# Reading a nanobody interface on a DUF1883 protein

An aspartate stands in a loop just beyond a helix of the DUF1883 domain-containing protein from Budvicia aquatica, its charge close to a surface rich in aromatic side chains. This protein was the target for a 121-residue nanobody. All structures and binding effects described here were computed, and none was measured.

Target sequence: MTHLHKRIHLYKGDNVEVSCTHECTVLLVDDVNYGRYRKDLKFNHVGGGGFFKELPVTLITPRDGQWNVVLFLSDIHRSSGHNESITVTPAGTPTPT

Starting nanobody: QVQLVESGGGLVQAGGSLRLSCTASGYGYFIRRMAWYRQAPGKERELVAAINIDGIITYADSVKGRFTISRDNTKNTVSLQMDSLKPEDTAVYYCNARVFNLRLVRFEDFWGQGTQVTVSS

Structure prediction before any mutation:
Amino acid sequence: MTHLHKRIHLYKGDNVEVSCTHECTVLLVDDVNYGRYRKDLKFNHVGGGGFFKELPVTLITPRDGQWNVVLFLSDIHRSSGHNESITVTPAGTPTPT
Amino acid sequence: QVQLVESGGGLVQAGGSLRLSCTASGYGYFIRRMAWYRQAPGKERELVAAINIDGIITYADSVKGRFTISRDNTKNTVSLQMDSLKPEDTAVYYCNARVFNLRLVRFEDFWGQGTQVTVSS
Repeated sequence: MTHLHKRIHLYKGDNVEVSCTHECTVLLVDDVNYGRYRKDLKFNHVGGGGFFKELPVTLITPRDGQWNVVLFLSDIHRSSGHNESITVTPAGTPTPT
Repeated sequence: QVQLVESGGGLVQAGGSLRLSCTASGYGYFIRRMAWYRQAPGKERELVAAINIDGIITYADSVKGRFTISRDNTKNTVSLQMDSLKPEDTAVYYCNARVFNLRLVRFEDFWGQGTQVTVSS
């Protein structure tokens, strides 16, 4: 079962942009909820995560702390070529128009 | 969408052995955990043993050293070897599969119908 996991320190308002070739599930979870996920227990996620058919998407960090960005791919895409990336843009950074 | 069928229950003398099997059909790629639970009359259902996708195994204290959970990847089967059986092991044993639903972003549980295990003294 394919997934990616990056644990990073984020600040409130940071943009977490996630890109992936195929539809995927993208979650932002704190350490407590990542631990619950690892134990196959109910957990909460925040920042606008969920299942996405179209990428890239942007998650918004709701508060300062250690965060876990987790990506899941369906097994139907496991054999297909794919690329994924996670890019953090700090709060207050101007977005090009 | 996942159907679980238990087998292997029955009547056995104390000190004897039984092997339970649970075969999953129609399941998807994301069975994260398979487990055995048991329920004796008038008691709540309790966890007996579990094995997750990472191979981490958990046993109830009352069965440690006597029961062994295993998974057969070629037959999509989880098994519970029960040795040194005691009358207090008498219960209906239920197979459980926990799946992570990517679209709903939640765990879902599937249950078998249960198989009776009776240990006579």

Residues are numbered sequentially along each chain, without an antibody numbering scheme. The aspartate is target D40. Each variant carried two swaps in the nanobody and was compared with the working design, the best one found up to that point.

## CDR3 and the aromatic surface

The first variant combined L102F and F107D in CDR3. L102 had touched target F72 and hydrogen-bonded through its backbone to T25, while F107 lay against target Y37, D40, L41 and F43. The calculation strongly disfavored the pair, and no reliable binding mode emerged. Replacing a ring with a carboxylate beside target D40 may have both removed packing and added repulsion.

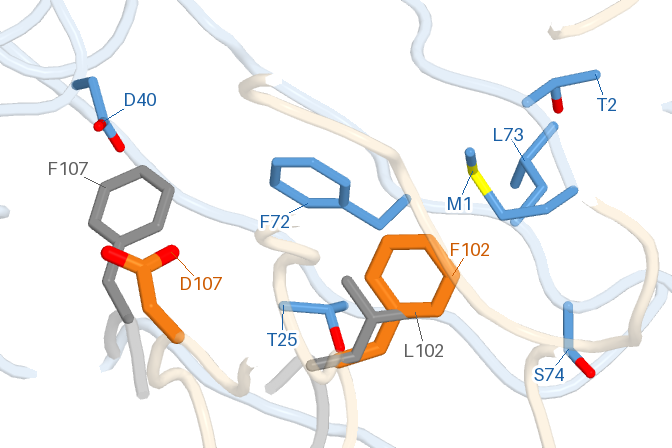
L102F and F107D near target T25, D40 and F72, with old side chains in gray, new ones in orange and target residues in blue. In every panel, a dashed line is a polar contact in that particular model; the text goes by what most predictions agree on, which may be fewer bonds.

Next came Y29D, at a CDR1 position without steady contact, and F100V, whose original ring met target Y37, F43 and F72. This variant was also strongly disfavored and could not be placed with confidence. Valine was probably too short to span those three rings, though Y29D may have contributed.

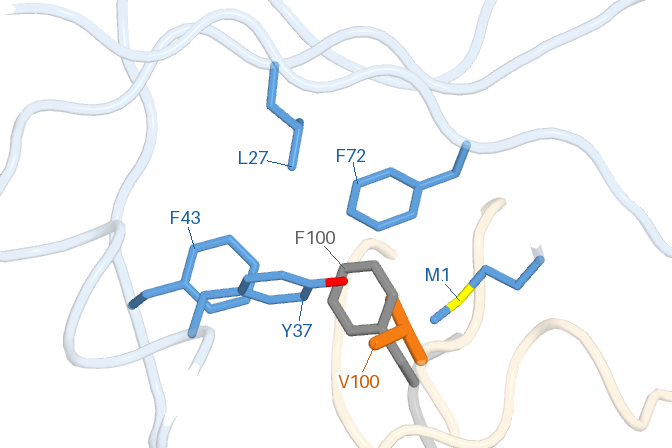
F100V beside target Y37, F43 and F72.

F30K replaced a CDR1 ring resting on target M1 and S74, and F107T replaced the ring beside target Y37 and F43. The calculation disfavored the combination. Its pose was uncertain, so the loss could not be traced to either swap.

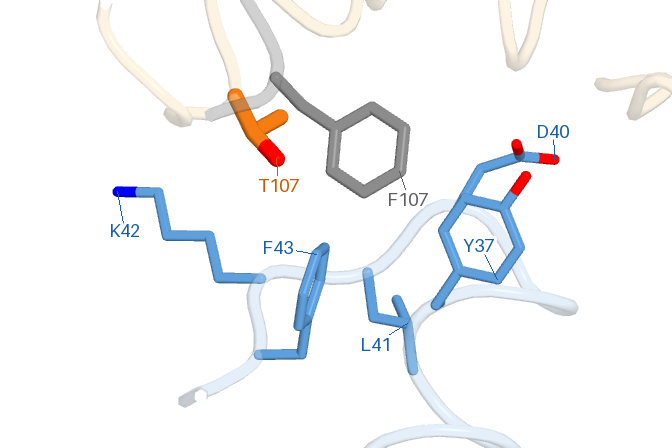
F107T with target Y37, D40, L41 and F43.

## The helix around target R38

R32N and D54N each removed a charge. In CDR1, R32 had formed a salt bridge with target D40 and a hydrogen bond with Y37; in CDR2, D54 only grazed target R38. The variant was favored by the calculation and became the working design.

N32 kept little contact, but N54 lay against target R38 and hydrogen-bonded to both its side chain and its backbone. The nanobody's unchanged N52 gained hydrogen bonds to the target R38 backbone and to D40. This network apparently outweighed the lost salt bridge.

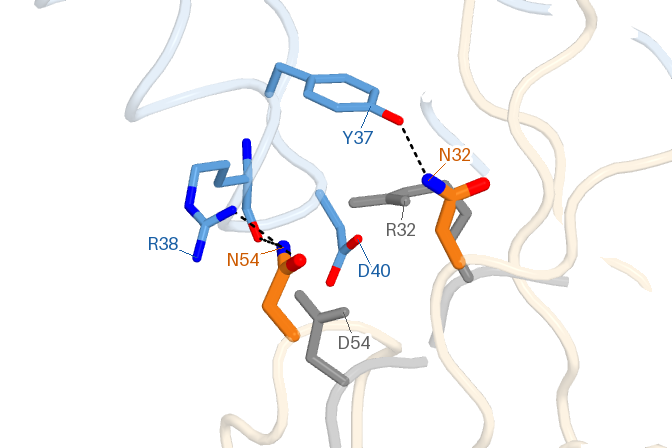
R32N and D54N beside target Y37, R38 and D40.

N54D then returned aspartate to the position bonded to target R38, together with T58E at a site with no steady contact. The calculation disfavored this variant. D54 formed a salt bridge with target R38, but the hydrogen bonds of N54 and N52 disappeared, and E58 found no partner. An amide can donate hydrogen bonds as well as accept them, which may explain why it suited this site better than a complementary charge.

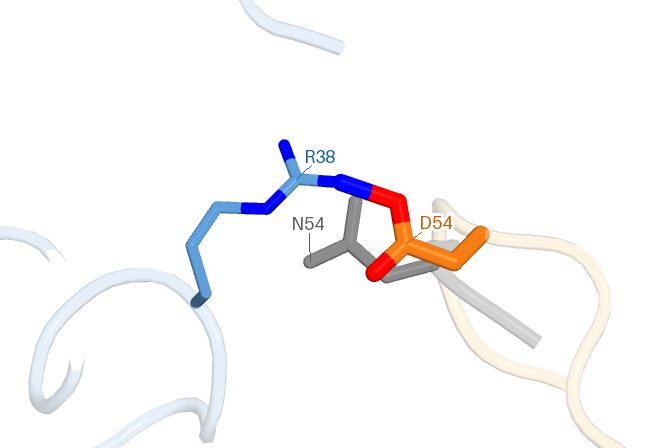
N54D next to target R38.

## The loop around target D40 and its flanks

R98H and L102D altered two CDR3 contacts. R98 had hydrogen-bonded to the backbone of target D40, and L102 met target T25, F72 and S74. The pair was strongly disfavored, with no dependable pose. Histidine lacks arginine's reach, and aspartate is a poor partner for an aromatic ring, so either could have been responsible.

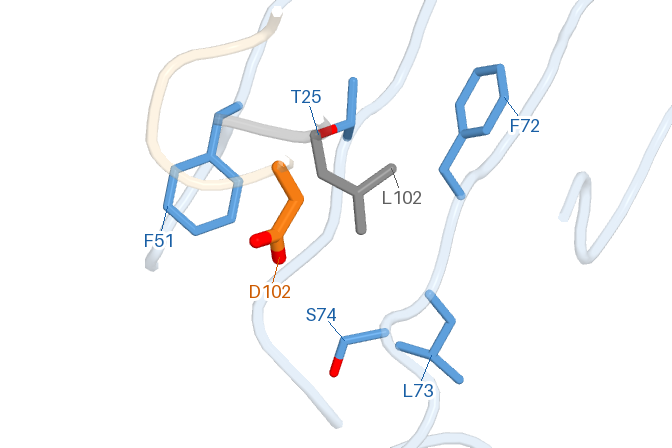
L102D near target T25, F51 and F72, with the variant laid onto the earlier design's pose.

I56L changed a CDR2 residue that brushed target R38 and K39, while F107L changed the ring against target Y37, D40, L41 and F43. The calculation disfavored them. L56 made no steady contact, L107 held only target L41, and the nanobody's F100 lost target Y37. New contacts, including a hydrogen bond from nanobody Y27 to target E23, did not compensate. Leucine seemed unable to cover the surface that phenylalanine had.

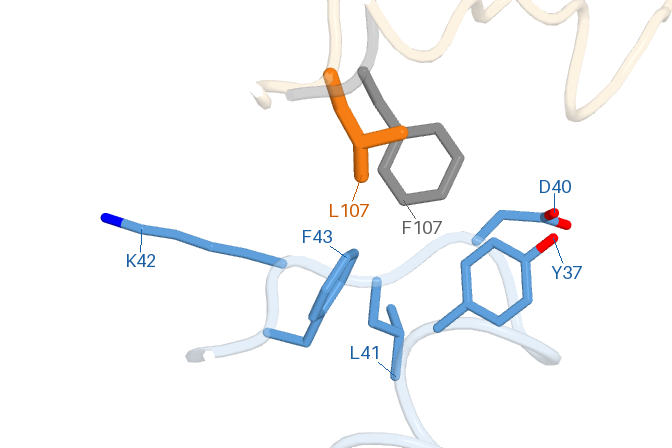
F107L among target Y37, D40, L41 and F43.

The same F107L swap was then paired with F30L; in the working design, F30 touched target M1, L73 and R78. This time the variant was strongly disfavored. L30 lost steady contact, and L107 reached only target D40 and L41. Nanobody F100 again left target Y37, and N54 lost its bond to the R38 backbone. The larger penalty suggested that, in this background, F30L cost more than I56L.

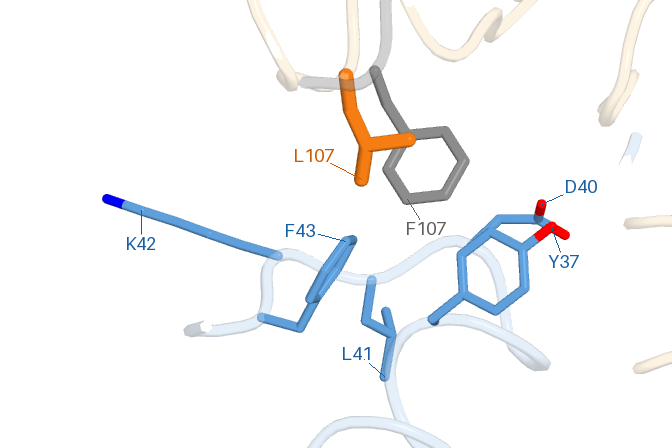
F107L with target Y37, D40, L41 and F43.

Y29F removed a hydroxyl from a residue that skimmed target D75, and R98M replaced the arginine bonded to the target D40 backbone. The calculation strongly disfavored the variant and gave no trustworthy pose. Methionine is long but cannot donate a side-chain hydrogen bond, making R98M the likelier cause.

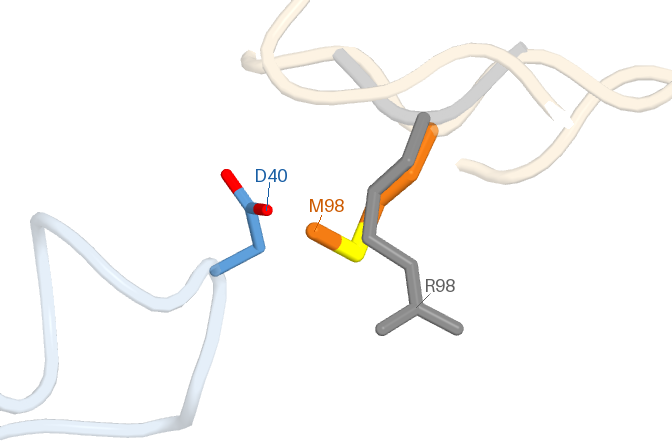
R98M near target D40, with the variant laid onto the earlier design's pose.

N32R restored arginine where asparagine lightly touched target Y37 and D40. It came with F107D, at the ring that covered those residues along with target L41 and F43. The pair was strongly disfavored, and its placement was uncertain. As in the first variant, an aspartate at 107 accompanied a large predicted loss, which the added positive charge did not prevent.

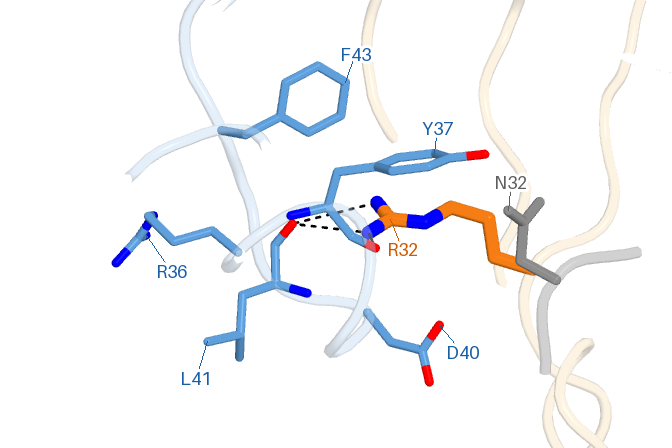
N32R near target Y37, D40 and F43.

## CDR2 and the neighboring loops

N52A and N54H replaced both CDR2 asparagines. Each had hydrogen-bonded to the target R38 backbone, with N52 also bonding to target D40 and N54 to the R38 side chain. The calculation strongly disfavored the change. A52 had no steady contact, H54 scarcely reached target R38, and nanobody F100 traded target Y37 for L27. The two amides had probably helped to position the whole nanobody.

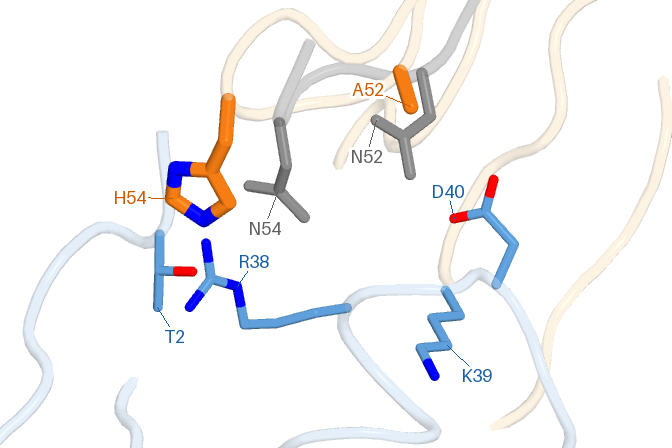
N52A and N54H beside target R38, K39 and D40.

F30I replaced the ring on target M1, L73 and R78, while R98K replaced the hydrogen-bond donor to the target D40 backbone. This variant was disfavored. I30 touched target M1 and F72, but K98 made no steady contact. Nanobody N52 lost its bond to target D40, and N54 its bond to the R38 backbone. Positive charge alone thus seemed insufficient at 98, although F30I could have shared the blame.

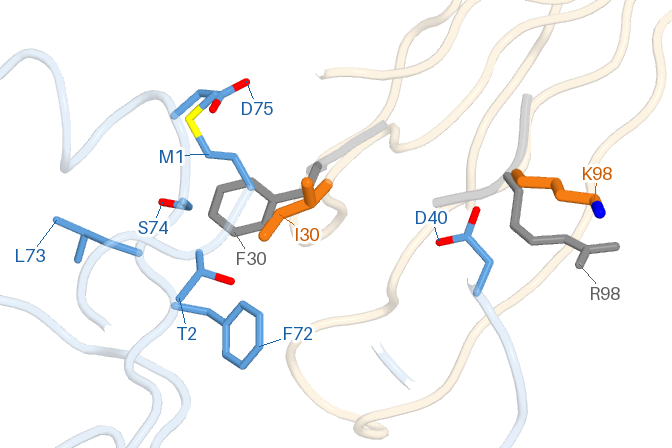
F30I and R98K with target M1, D40 and F72.

F100M and F107M exchanged two CDR3 rings for flexible chains. Both rings had met target Y37 and F43, with F100 extending to target F72 and F107 to D40 and L41. The calculation disfavored the pair. M100 retained target F43 and F72, whereas M107 held nothing steadily. Nanobody Y27 gained contacts, but N52 and N54 each lost a hydrogen bond. Flat aromatic shape appeared to matter beyond hydrophobicity.

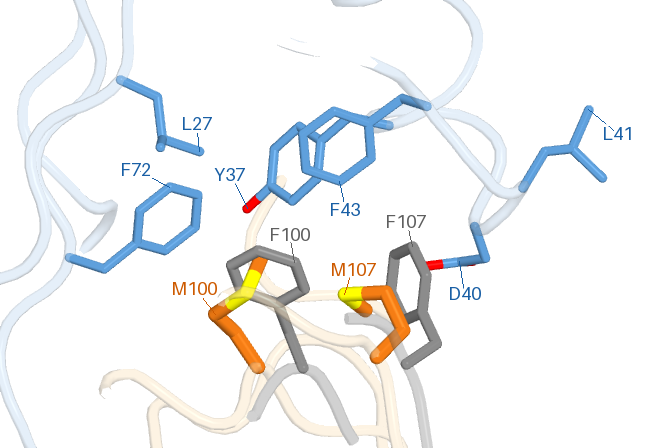
F100M and F107M beside target Y37, F43 and F72.

F30V and R98I put branched side chains in place of the ring near target M1 and the arginine bonded to target D40. They were strongly disfavored, leaving no credible pose. Isoleucine could not supply arginine's hydrogen bond, a plausible cause, but every swap at 98 had come with another change.

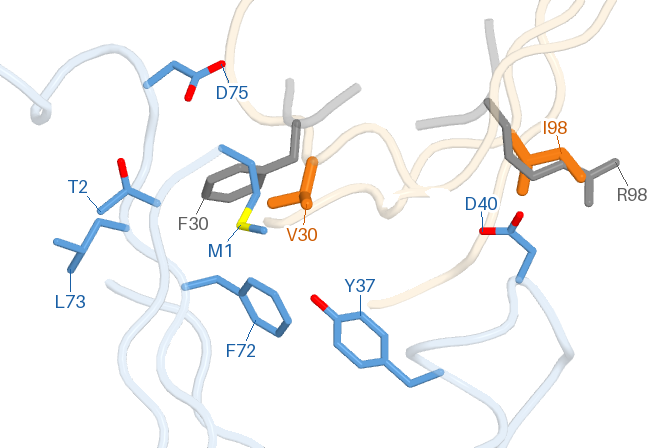
F30V and R98I near target M1, D40 and F72.

## CDR3 against the target strands

L102W and V105I enlarged two hydrophobic residues. L102 had touched target F72 and S74 and bonded through its backbone to T25; V105 rested on target L27 and G50. The calculation favored this variant, which became the working design.

W102 kept the backbone bond and spread across target C24, F51, F72, L73 and S74. I105 added target T25 to its contacts, and nanobody R103 no longer sat near the like charge of target K53. Fuller coverage of the strands probably explained the gain, though the two swaps were not separated.

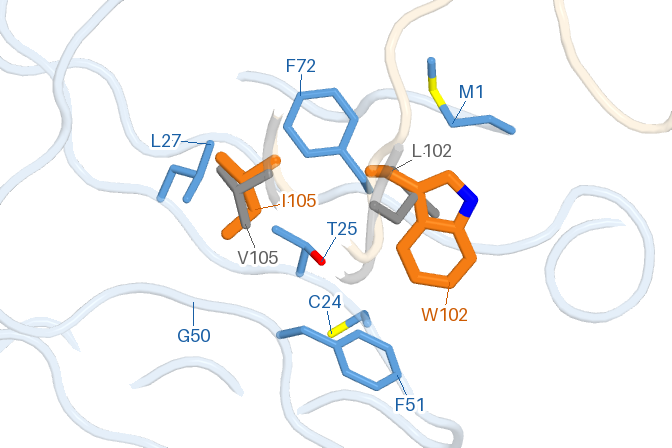
L102W and V105I against target T25, L27, F51 and F72.

W102Q and R103W followed. W102 had covered the patch around target F51 and F72, while R103 lay on target F51 and formed a salt bridge with E23. The variant was disfavored by the calculation. Q102 kept only target F72 and the T25 backbone bond, W103 kept only target F51, and nanobody I105 lost target G50. A tryptophan one position along apparently could not replace the lost packing and ion pair.

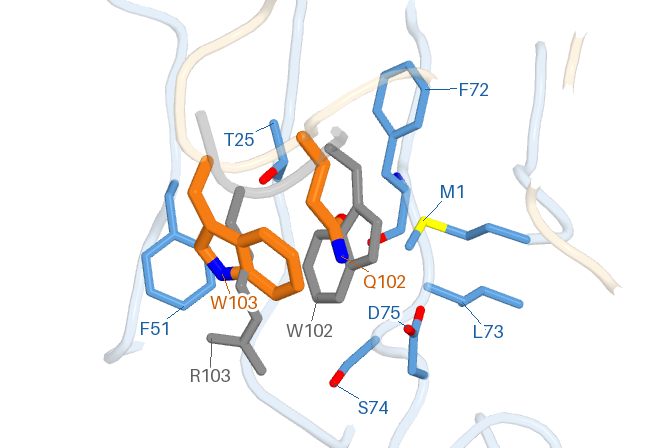
W102Q and R103W near target T25, F51 and F72.

## CDR1 and the target's N-terminus

F30L was combined with R33F. By now F30 made only glancing contact with target M1, while R33 rested against target D40. The calculation strongly disfavored the pair and yielded no confident placement. Removing a positive charge beside target D40 may have been costly, but F30L had also appeared in an earlier large loss.

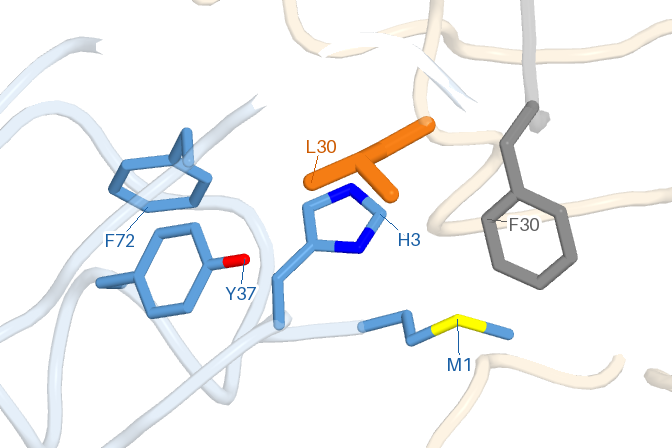
F30L near target M1, Y37 and F72.

G28L added a side chain at a position without steady contact, and F30D put a carboxylate in place of the ring that grazed target M1. This variant was favored by the calculation and was carried forward. L28 still had no steady partner, and D30 only brushed target M1 and T2. These contacts did not explain the improvement.

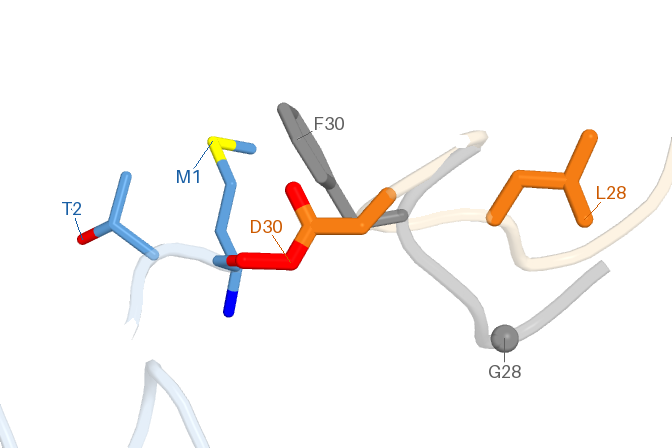
G28L and F30D near target M1 and T2.

## What the target asks of a binder

That last variant was the best overall. It carried G28L, F30D, R32N, D54N, L102W and V105I, had a confidently predicted interface, and was strongly favored over the starting nanobody by the calculation.

Final nanobody: QVQLVESGGGLVQAGGSLRLSCTASGYLYDINRMAWYRQAPGKERELVAAININGIITYADSVKGRFTISRDNTKNTVSLQMDSLKPEDTAVYYCNARVFNWRLIRFEDFWGQGTQVTVSS

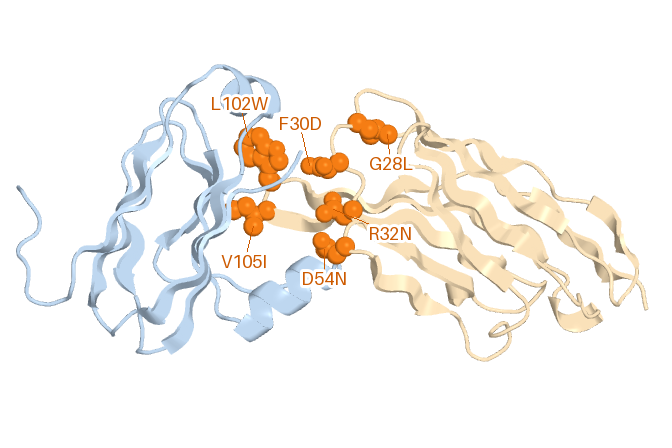
The final complex, with the target in pale blue, the nanobody in pale orange and side chains that differ from the start as orange spheres.

The predictions favored broad hydrophobic coverage by CDR3: phenylalanines at 100 and 107 against target Y37 and F43, tryptophan at 102 over target F51 and F72, and isoleucine at 105 beside target L27. Around this core, they favored well-placed hydrogen-bond donors, with asparagines at 52 and 54 engaging target R38 and arginine at 98 reaching the target D40 backbone. The best design also kept R33 beside target D40 and R103 paired with target E23.

The predictions argued against non-aromatic residues at 100 and 107, especially aspartate at 107, against smaller polar residues at 102, and against trading the CDR2 hydrogen bonds for a salt bridge. Position 30 gave no simple rule and may depend on its neighbors. Because swaps always came in pairs, these preferences remain inferences, best supported where several variants agreed.